How an antibody Fv sits on an EthD domain-containing protein, and what happens when its residues change

Let us begin with the target, an EthD domain-containing protein from Gammaproteobacteria, possibly one domain of it. Its sequence is: MMKLICIVKRLPELSYEEFLDHWCYQHADLIKKYADVLGINRYVQSQSIESREIQSQMTSLRNMTDFDFDGIAELWYPSLEIHLNSRNTLEGAQALEEIIADEKRFIDLSRSRMWYSCEYTVL

The binder is an antibody Fv, a heavy-chain variable domain paired with a light-chain one. The starting design is: VH: QVQLVQSGAEVKKPGASVKVSCKASGYTFTDYTINWVRQATGQGLEWMGGMYPRERVAGYAQKFQGRVTMTTNTAISTAYMELSSLRSEDTAVYYCVRTSNEYEDGELLRLFEPWGQGTLVTVSS VL: QSVLTQPPSASGTPGQRVTISCSGSSSIMGFFSISWYQQLPGTAPKLLIYSDNKRASGVPDRFSGSKSGTSASLAIGGLQSEDEADYYCAAVPRVGSQLIVFGGGTRLTVL

Folding the sequences together gives this model.
């Protein structure tokens, strides 16, 4: 099982509410539409909680620098091979193009990050 | 000079397997993918799959999944394509081709060059 | 049947301008870039055009590519006898995919 982790920063012209509206509805519907074609087993969106005072206490205790992001998306795939092969069909390649085109409507990709990972459960 | 040199022609019987090699030179082998494309006599070009040498991961065209395996030996800058359960319809020239990643105007471009010289595989009973 | 449709043949005389067409669905033509390959008899394909209209290194400027709507074109100006070859269009995704889809090819004869 492979996971793709995405740290997402919204476009600077969008309010947080505009970003969430697009992400949780329009983008989520697009992911659901293409989940089978792209081999996505699970998709989770984690929204930032507006809690700056409480969060500042935690980060200041650890002397952390600012890190400005709006949420995390997580996508699970059965394997890296299945992930690659899913986009090696006409349908998969077209699906991926549509998803990336939609990301550009609400995500500042230059300030966002993504990487492949595996999970190791400790508890 | 960037160059891809393939192994020689093969004659196989139906049901056998064939493994074609592709030796790369003139560039950093692990910085590019190697793709395989075949062409039956008098026919068009057909993509079979591609290999990421650094990650040691291959992706395949749906038509060939289950019959094709693409591997590399990075120590000698060589890519391999193995096709099993051969039939007469698999008679073709098999090409390896390097795929470079370029960025122009903020878009990722995949350039398929150079091509190997081709390897004729003949499947006959 | 090919996802990309090319005429099976084309012809011209030396010095003439010829055009080879390549058509596909609106989704392929809208999302994928088009490239063009020349295959001289008995040789491997050679990249001519990528990203719809950009010439590969070393390709003469008499070769040009364009794309409009559901159709792409390769134009060859100042036709020469050595241009007699098979020409393939191909669709290449602009995102993280290894896929390339070739047209059926066009045999160009120089009369």
């Amino acid at each position: 099982m492979m996971k793709l982790i995405c740290i997402v920063k919204r476009l600077p012209e969008l309010s947080y509410e505009e970003f969430l509206d697009h992400w949780c509805y329009q983008h989520a519907d697009l992911i659901k539409k293409y989940a089978d074609v792209l081999g996505i087993n699970r998709y989770v969106q984690s929204q930032s909680i507006e809690s700056r005072e409480i969060q500042s206490q935690m980060t200041s205790l650890r002397n952390m620098t600012d890190f400005d992001f709006d949420g995390i998306a997580e996508l699970w795939y059965p394997s890296l091979e299945i992930h690659l092969n899913s986009r090696n069909t006409l349908e998969g390649a077209q699906a991926l193009e549509e998803i990336i085109a939609d990301e550009k409507r609400f995500i500042d990709l230059s300030r966002s990050r993504m990487w492949y990972s595996c999970e190791y459960t400790v508890l | 000079q960037v160059q891809l040199v393939q192994s020689g022609a093969e004659v196989k019987k139906p049901g056998a397997s064939v493994k074609v090699s592709c030796k790369a030179s003139g560039y950093t082998f692990t910085d590019y993918t190697i793709n395989w494309v075949r062409q039956a006599t008098g026919q068009g070009l057909e993509w079979m799959g591609g290999m990421y040498p650094r990650e040691r991961v291959a992706g395949y065209a749906q038509k060939f999944q289950g019959r094709v395996t693409m591997t590399t030996n990075t120590a000698i800058s060589t890519a391999y394509m193995e096709l099993s359960s051969l039939r007469s319809e698999d008679t073709a020239v098999y090409y390896c081709v390097r795929t470079s990643n370029e960025y122009e105007d903020g878009e990722l471009l995949r350039l398929f060059e150079p091509w190997g010289q081709g390897t004729l595989v003949t499947v006959s009973s | 049947q090919s996802v990309l449709t090319q005429p099976p043949s084309a012809s011209g005389t030396p010095g003439q301008r010829v055009t080879i067409s390549c058509s596909g669905s609106s989704s392929i033509m809208g999302f994928f870039s088009i490239s063009w390959y020349q295959q001289l008899p008995g040789t491997a394909p050679k990249l001519l055009i990528y990203s719809d209209n950009k010439r590969a290194s070393g390709v003469p400027d008499r070769f040009s590519g364009s794309k409009s709507g559901t159709s792409a074109s390769l134009a060859i100006g100042g036709l020469q006898s050595e241009d007699e070859a098979d020409y393939y269009c191909a669709a290449v995704p602009r995102v993280g995919s290894q896929l390339i889809v070739f047209g059926g090819g066009t045999r160009l004869t120089v009369l």

Residues are numbered sequentially along each chain, not by an antibody scheme. Please keep one thing in mind throughout: the structures and the binding outcomes here all come from computation, and none has been measured.

How does the starting design sit? It covers a mostly helical patch of the target, running from L80 to I100. From the heavy chain, Y52 and V57 in CDR-H2 rest against the target's L84, and V57 also reaches L80. The light chain covers the rest. In CDR-L1, F32 lies on the target's L90, A93 and Q94, while F31 touches E97 and E98. In CDR-L3, V95 meets L96, E97 and I100, S97 hydrogen-bonds to the backbone of R87, and Q98 bonds to N88. So the patch offers greasy leucines, polar side chains and acids side by side. This design is our first template. Try to answer each question before reading on.

Q: My supervisor asks me to check this, so I would be grateful for your help. Trial 1 changes heavy-chain G59L, in CDR-H2. Is this version a better binder than the template?

A: No, it is predicted to be a poorer binder, and the template stays. Heavy-chain G59 only grazes the target's N85 and N88, and the leucine is not placed reliably in the model. A likely reason is that a bulky, greasy side chain suits neither the space nor the two polar asparagines.

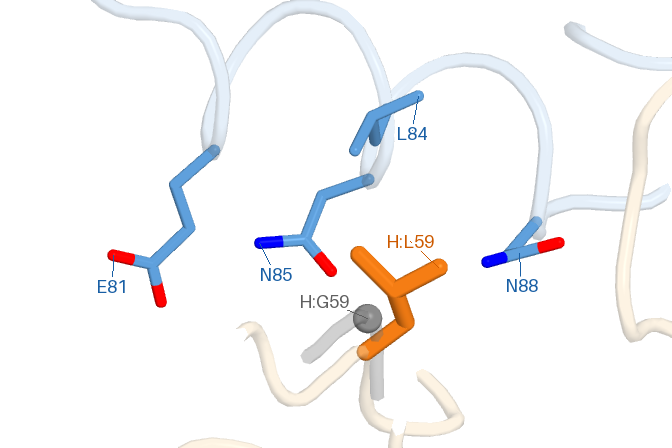
Heavy-chain G59L near the target's E81, L84, N85 and N88, with the old side chain gray, the new one orange and the target's residues blue. Only one of the repeated predictions is pictured each time, with dashes for its possible hydrogen bonds; the discussion ignores those that don't recur across predictions.

Q: Trial 2 makes two changes in CDR-L3, light-chain R94I + S97R. With both in place, would the binder hold the target more firmly?

A: No, far less firmly, by the model's prediction, so the template stays. At the start, the backbone of light-chain R94 bonds to the target's E97, and the S97 side chain bonds to the backbone of R87. Neither new side chain settles into a dependable position. The pair may suffer from charge: I94 gives up a positive charge near an acid, and R97 brings one towards the target's own arginine. The trial cannot divide the blame.

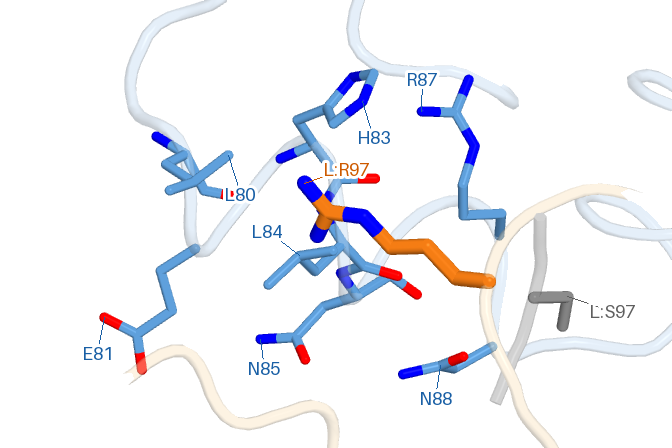
Light-chain S97R laid onto the earlier pose, near the target's R87, N88 and L84.

Q: Does trial 3, heavy-chain V57I + G59D, both in CDR-H2, bring about stronger binding than the template's?

A: No, binding is expected to weaken greatly, and the template stays. Heavy-chain V57 lies on the target's L80 and L84, with G59 brushing N85 and N88 beside it. In the variant, neither replacement has a trustworthy placement. Aspartate adds size and charge where glycine has neither, which may be the trouble, but with two changes made together that remains a guess.

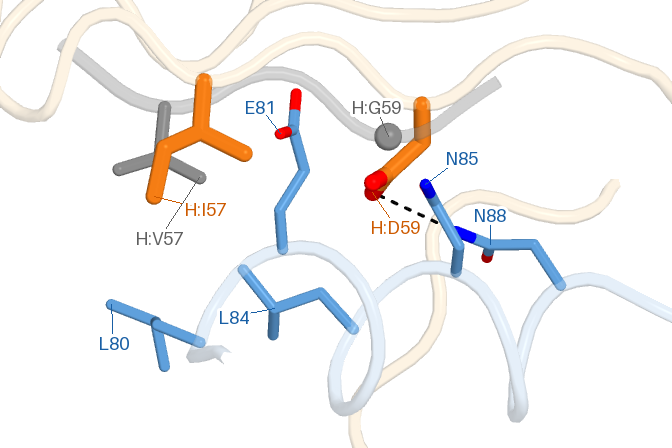
Heavy-chain V57I and G59D near the target's L80, E81, L84, N85 and N88.

Q: Trial 4 changes light-chain S97N, in CDR-L3. Does the variant retain, exceed or fall short of the template's binding?

A: It is predicted to fall short, so the template stays. The serine's side chain holds the backbone of the target's R87. Asparagine is also polar, yet the model cannot place it with confidence. Perhaps it is simply too large for a spot that suits a small side chain.

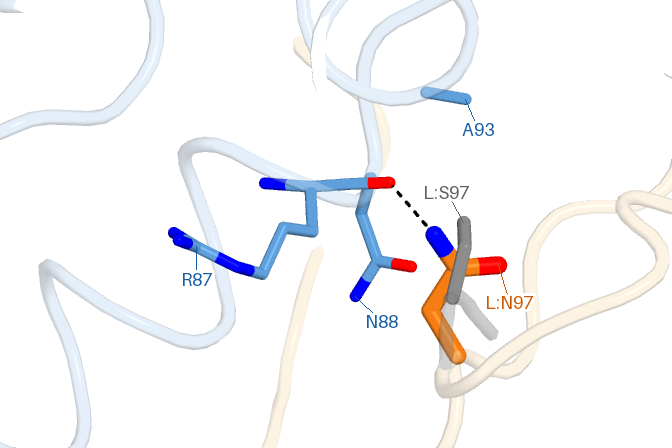
Light-chain S97N near the target's R87, N88 and A93.

Q: Here is another I am asked to check with you. Trial 5 makes two light-chain changes, F31H in CDR-L1 + V95W in CDR-L3. Is the result a better binder than the template?

A: No, the two are predicted to be on par, and the template stays. H31 keeps contact with the target's E97 but loses E98. W95 gives up L96, keeps E97 and I100, adds A101 and K104, and gains a backbone bond to E97. Elsewhere, light-chain F32 gains E97 and Q98 now packs against N88, while V101 lets go of L90. The gains and losses may roughly cancel.

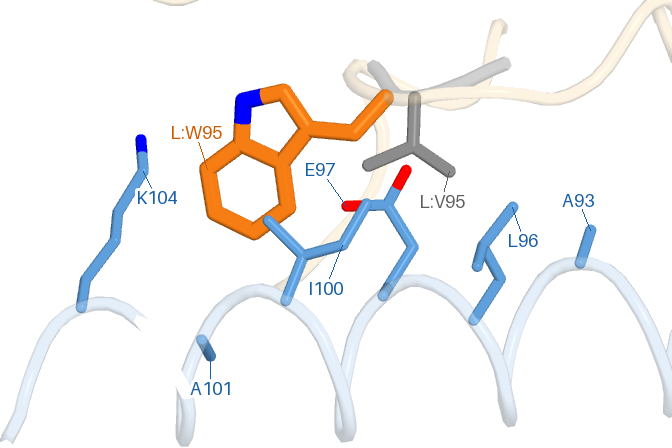
Light-chain V95W near the target's L96, E97, I100, A101 and K104.

Q: Suppose trial 6 changes light-chain F31Y, in CDR-L1. Would the binder keep a firmer hold on the target?

A: No, about as firm as before, according to the prediction, and the template stays. Tyrosine rests on the target's E97 and E98 just as phenylalanine does. It is still a flat aromatic ring, and its added hydroxyl finds no new partner, which probably explains the tie.

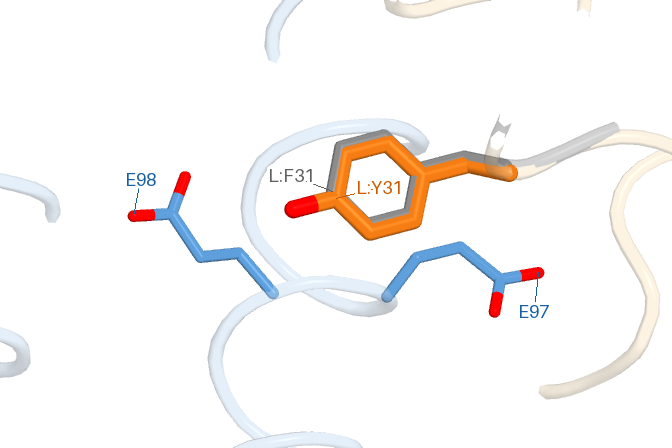
Light-chain F31Y near the target's E97 and E98.

Q: Does trial 7, light-chain Q98L in CDR-L3, give stronger binding than the template?

A: Yes, stronger binding is predicted, and L98 joins the template. Light-chain Q98 bonds to the target's N88 through both backbone and side chain. Leucine keeps the backbone bond and packs its greasy side chain on N88 instead. On the heavy chain, Y52 gains a bond to N88 and E55 gains L80 and L84, while W47 loses N88, V57 loses L80 and Y60 loses its backbone bond to N85. The inference is that greasy packing serves better here than a second polar bond.

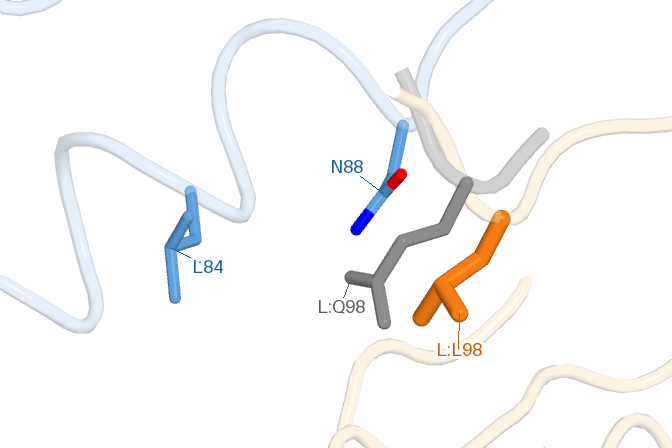
Light-chain Q98L near the target's L84 and N88.

Q: Trial 8 changes light-chain S27T, in CDR-L1. Determine whether it retains, exceeds or falls short of the template's binding.

A: It retains it, the model predicts, and the template stays. Serine hydrogen-bonds to the target's Q94; threonine merely packs against it. The two residues are alike in polarity and close in size, so little may be at stake.

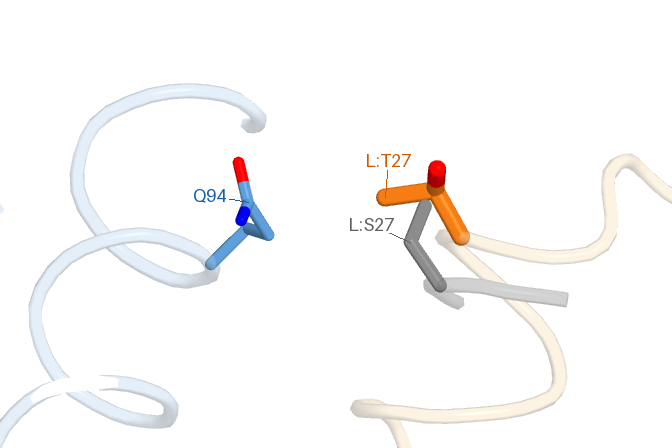
Light-chain S27T near the target's Q94.

Q: Help me with this one too. Trial 9 makes two light-chain changes, F31T in CDR-L1 + S97R in CDR-L3. Does it make a better binder than the template?

A: No, a poorer one is predicted, and the template stays. T31 keeps the target's E97 but loses E98. In the current template, light-chain S97 bonds to both the backbone of R87 and N88; R97 only skims N88. Placing arginine near the target's arginine may cause repulsion, though the pair leaves each change's share unsettled.

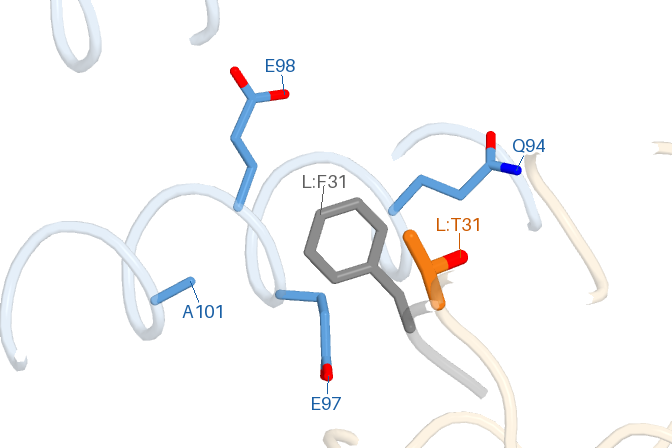
Light-chain F31T near the target's Q94, E97, E98 and A101.

Q: With trial 10, light-chain L98I in CDR-L3, would the binder cling more tightly?

A: No, about as tightly as before, on the model's prediction, so the template stays with leucine. Isoleucine keeps the backbone bond to the target's N88 and the packing on it. The two side chains are equally greasy and the same size, so a tie is unsurprising.

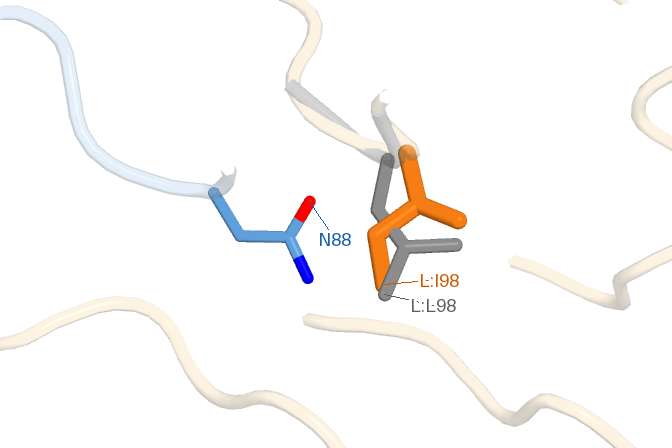
Light-chain L98I near the target's N88.

Q: Does trial 11, light-chain S97G + L99R, both in CDR-L3, bring about stronger binding than the template's?

A: No, binding is predicted to weaken greatly, and the template stays. Light-chain S97 bonds to the target's R87 backbone and N88, and L99 packs on N88, T89 and L90. Neither replacement is reliably placed. Glycine has no side chain with which to bond, and arginine puts a charge beside greasy L90; either could be costly, and the trial does not separate them.

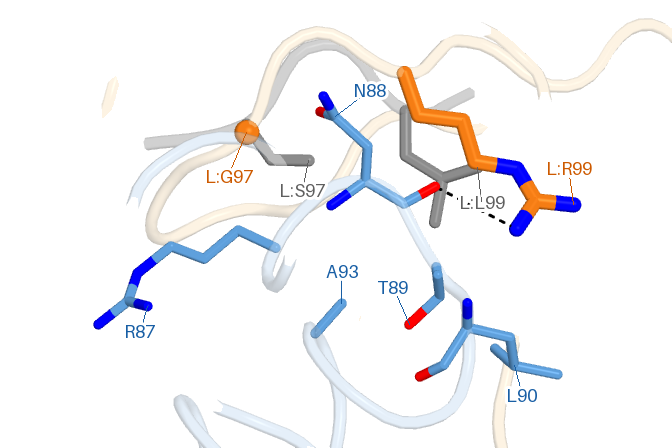
Light-chain S97G and L99R near the target's R87, N88, T89, L90 and A93.

Q: Trial 12 makes two changes in CDR-L1, light-chain I28L + F31A. Does the variant retain, exceed or fall short of the template's binding?

A: It is predicted to exceed it, and both L28 and A31 enter the template. Yet the contacts do not explain why. L28 has only a loose touch on the target's L90 and Q94, where I28 packs on L90. A31 gives up E98, keeps E97 and gains Q94, and light-chain S97 loses its bond to N88. Credit belongs to the pair, not to either change alone.

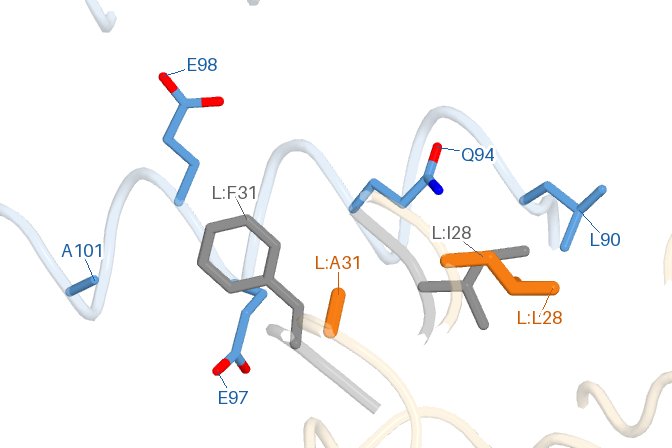
Light-chain I28L and F31A near the target's L90, Q94, E97, E98 and A101.

Q: I am asked about this one as well. Trial 13 changes heavy-chain V57I, in CDR-H2. Is it a better binder than the template?

A: No, they are predicted to be on par, and the template keeps valine. Isoleucine retains the target's E81 and L84 and, being slightly larger, also reaches L80. Meanwhile heavy-chain E55 loses L80 and L84, so one contact may simply be traded for another.

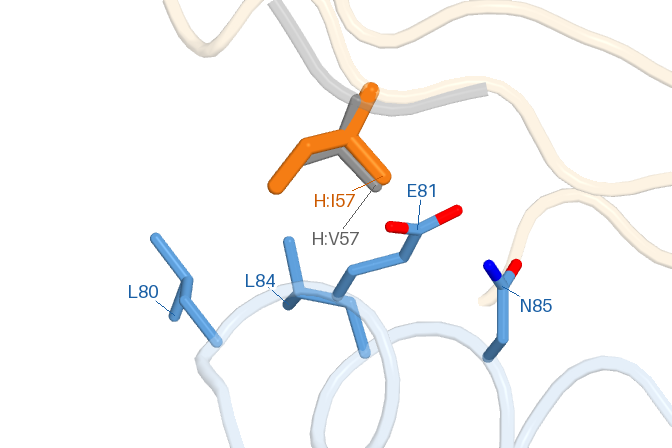
Heavy-chain V57I near the target's L80, E81, L84 and N85.

Q: Now trial 14 joins heavy-chain V57I, in CDR-H2, + light-chain G96P, in CDR-L3. Would the binder hold on more firmly?

A: Yes, more firmly, the model predicts, and both I57 and P96 enter the template. I57 again reaches the target's L80, E81 and L84, and heavy-chain E55 again loses L80 and L84. P96 keeps the backbone bond to R87 that G96 makes, and light-chain S97 regains its bond to N88. As V57I alone only ties against the same template, the gain seems to need G96P, by itself or together with I57.

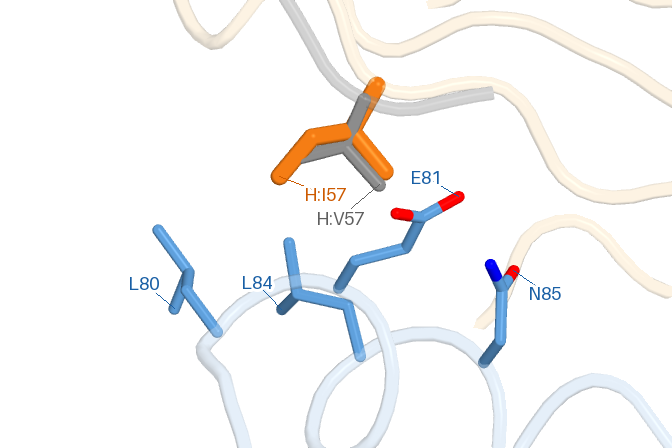
Heavy-chain V57I, from the V57I + G96P variant, near the target's L80, E81, L84 and N85.

Q: Does trial 15, heavy-chain L111D in CDR-H3, result in stronger binding than the template's?

A: No; binding is predicted to match, and the template stays. Neither leucine nor aspartate at 111 has a steady contact with the target, which probably explains the tie. Light-chain V101 does lose its packing on L90, without a visible penalty.

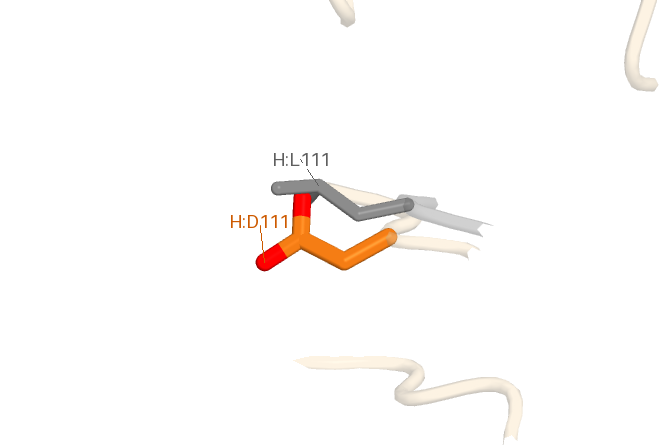
Heavy-chain L111D, with no target residue close enough to be drawn.

Q: Trial 16 changes light-chain L98Q, in CDR-L3. Determine whether it retains, exceeds or falls short of the template's binding.

A: It falls short, by prediction, and the template stays. Glutamine keeps the backbone bond to the target's N88 and adds a side-chain bond, and heavy-chain W47 packs on N88 too. Those extras do not make up for the loss of leucine's packing, which again suggests that a greasy side chain suits this spot.

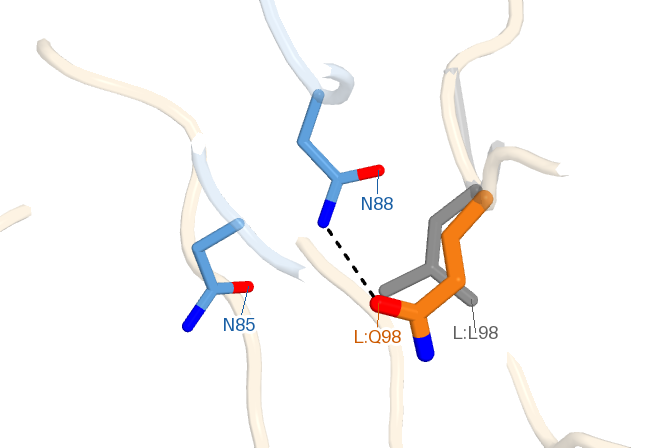
Light-chain L98Q near the target's N85 and N88.

The overall best is therefore the template that emerges from trial 14, predicted to bind far better than the starting design. It carries heavy-chain V57I and light-chain I28L, F31A, G96P and Q98L: VH: QVQLVQSGAEVKKPGASVKVSCKASGYTFTDYTINWVRQATGQGLEWMGGMYPRERIAGYAQKFQGRVTMTTNTAISTAYMELSSLRSEDTAVYYCVRTSNEYEDGELLRLFEPWGQGTLVTVSS VL: QSVLTQPPSASGTPGQRVTISCSGSSSLMGAFSISWYQQLPGTAPKLLIYSDNKRASGVPDRFSGSKSGTSASLAIGGLQSEDEADYYCAAVPRVPSLLIVFGGGTRLTVL

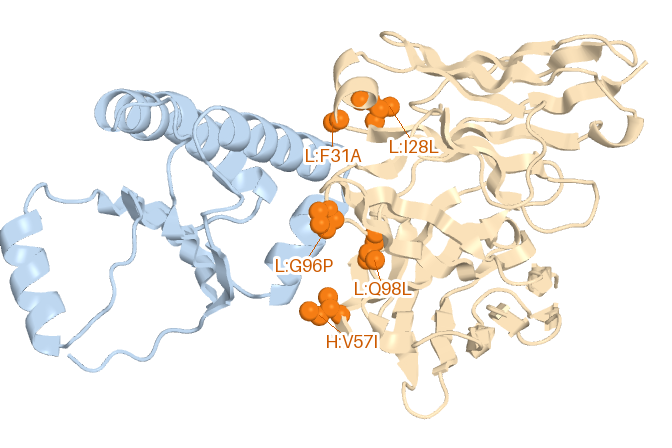
The whole final complex, with the target pale blue, the binder pale orange and the side chains that differ from the start shown as orange spheres.

So what does this target want from a binder? The predictions favor a light chain that does most of the work through CDR-L3. At 98 they favor a greasy side chain: leucine beats glutamine in both directions, and isoleucine ties with it. At 97 they favor small, polar serine, which bonds to the target's R87 backbone and N88. Asparagine alone is worse there, and arginine and glycine appear only in losing pairs. At 99, leucine suits the target's N88, T89 and L90, and arginine is best avoided, though it is tried only alongside S97G. At 94, arginine is worth keeping: in the final model it forms a salt bridge with the target's E97, and its one replacement, isoleucine, fails in a pair. Proline at 96 looks helpful, with the caution that it arrives with V57I.

In CDR-L1, F32 covers the target's L90, A93 and Q94 throughout and is never changed. Position 31 is tolerant: tyrosine ties with phenylalanine, and alanine does well in company with L28.

On the heavy chain, 57 wants a greasy side chain against the target's L80 and L84, and valine and isoleucine serve equally well. Beside it, 59 is best left as glycine: leucine is worse alone, and aspartate fails in a pair. Position 111, away from the target, matters little in the one change tried. Above all, the predictions advise against bulk or charge where a small or greasy residue already fits.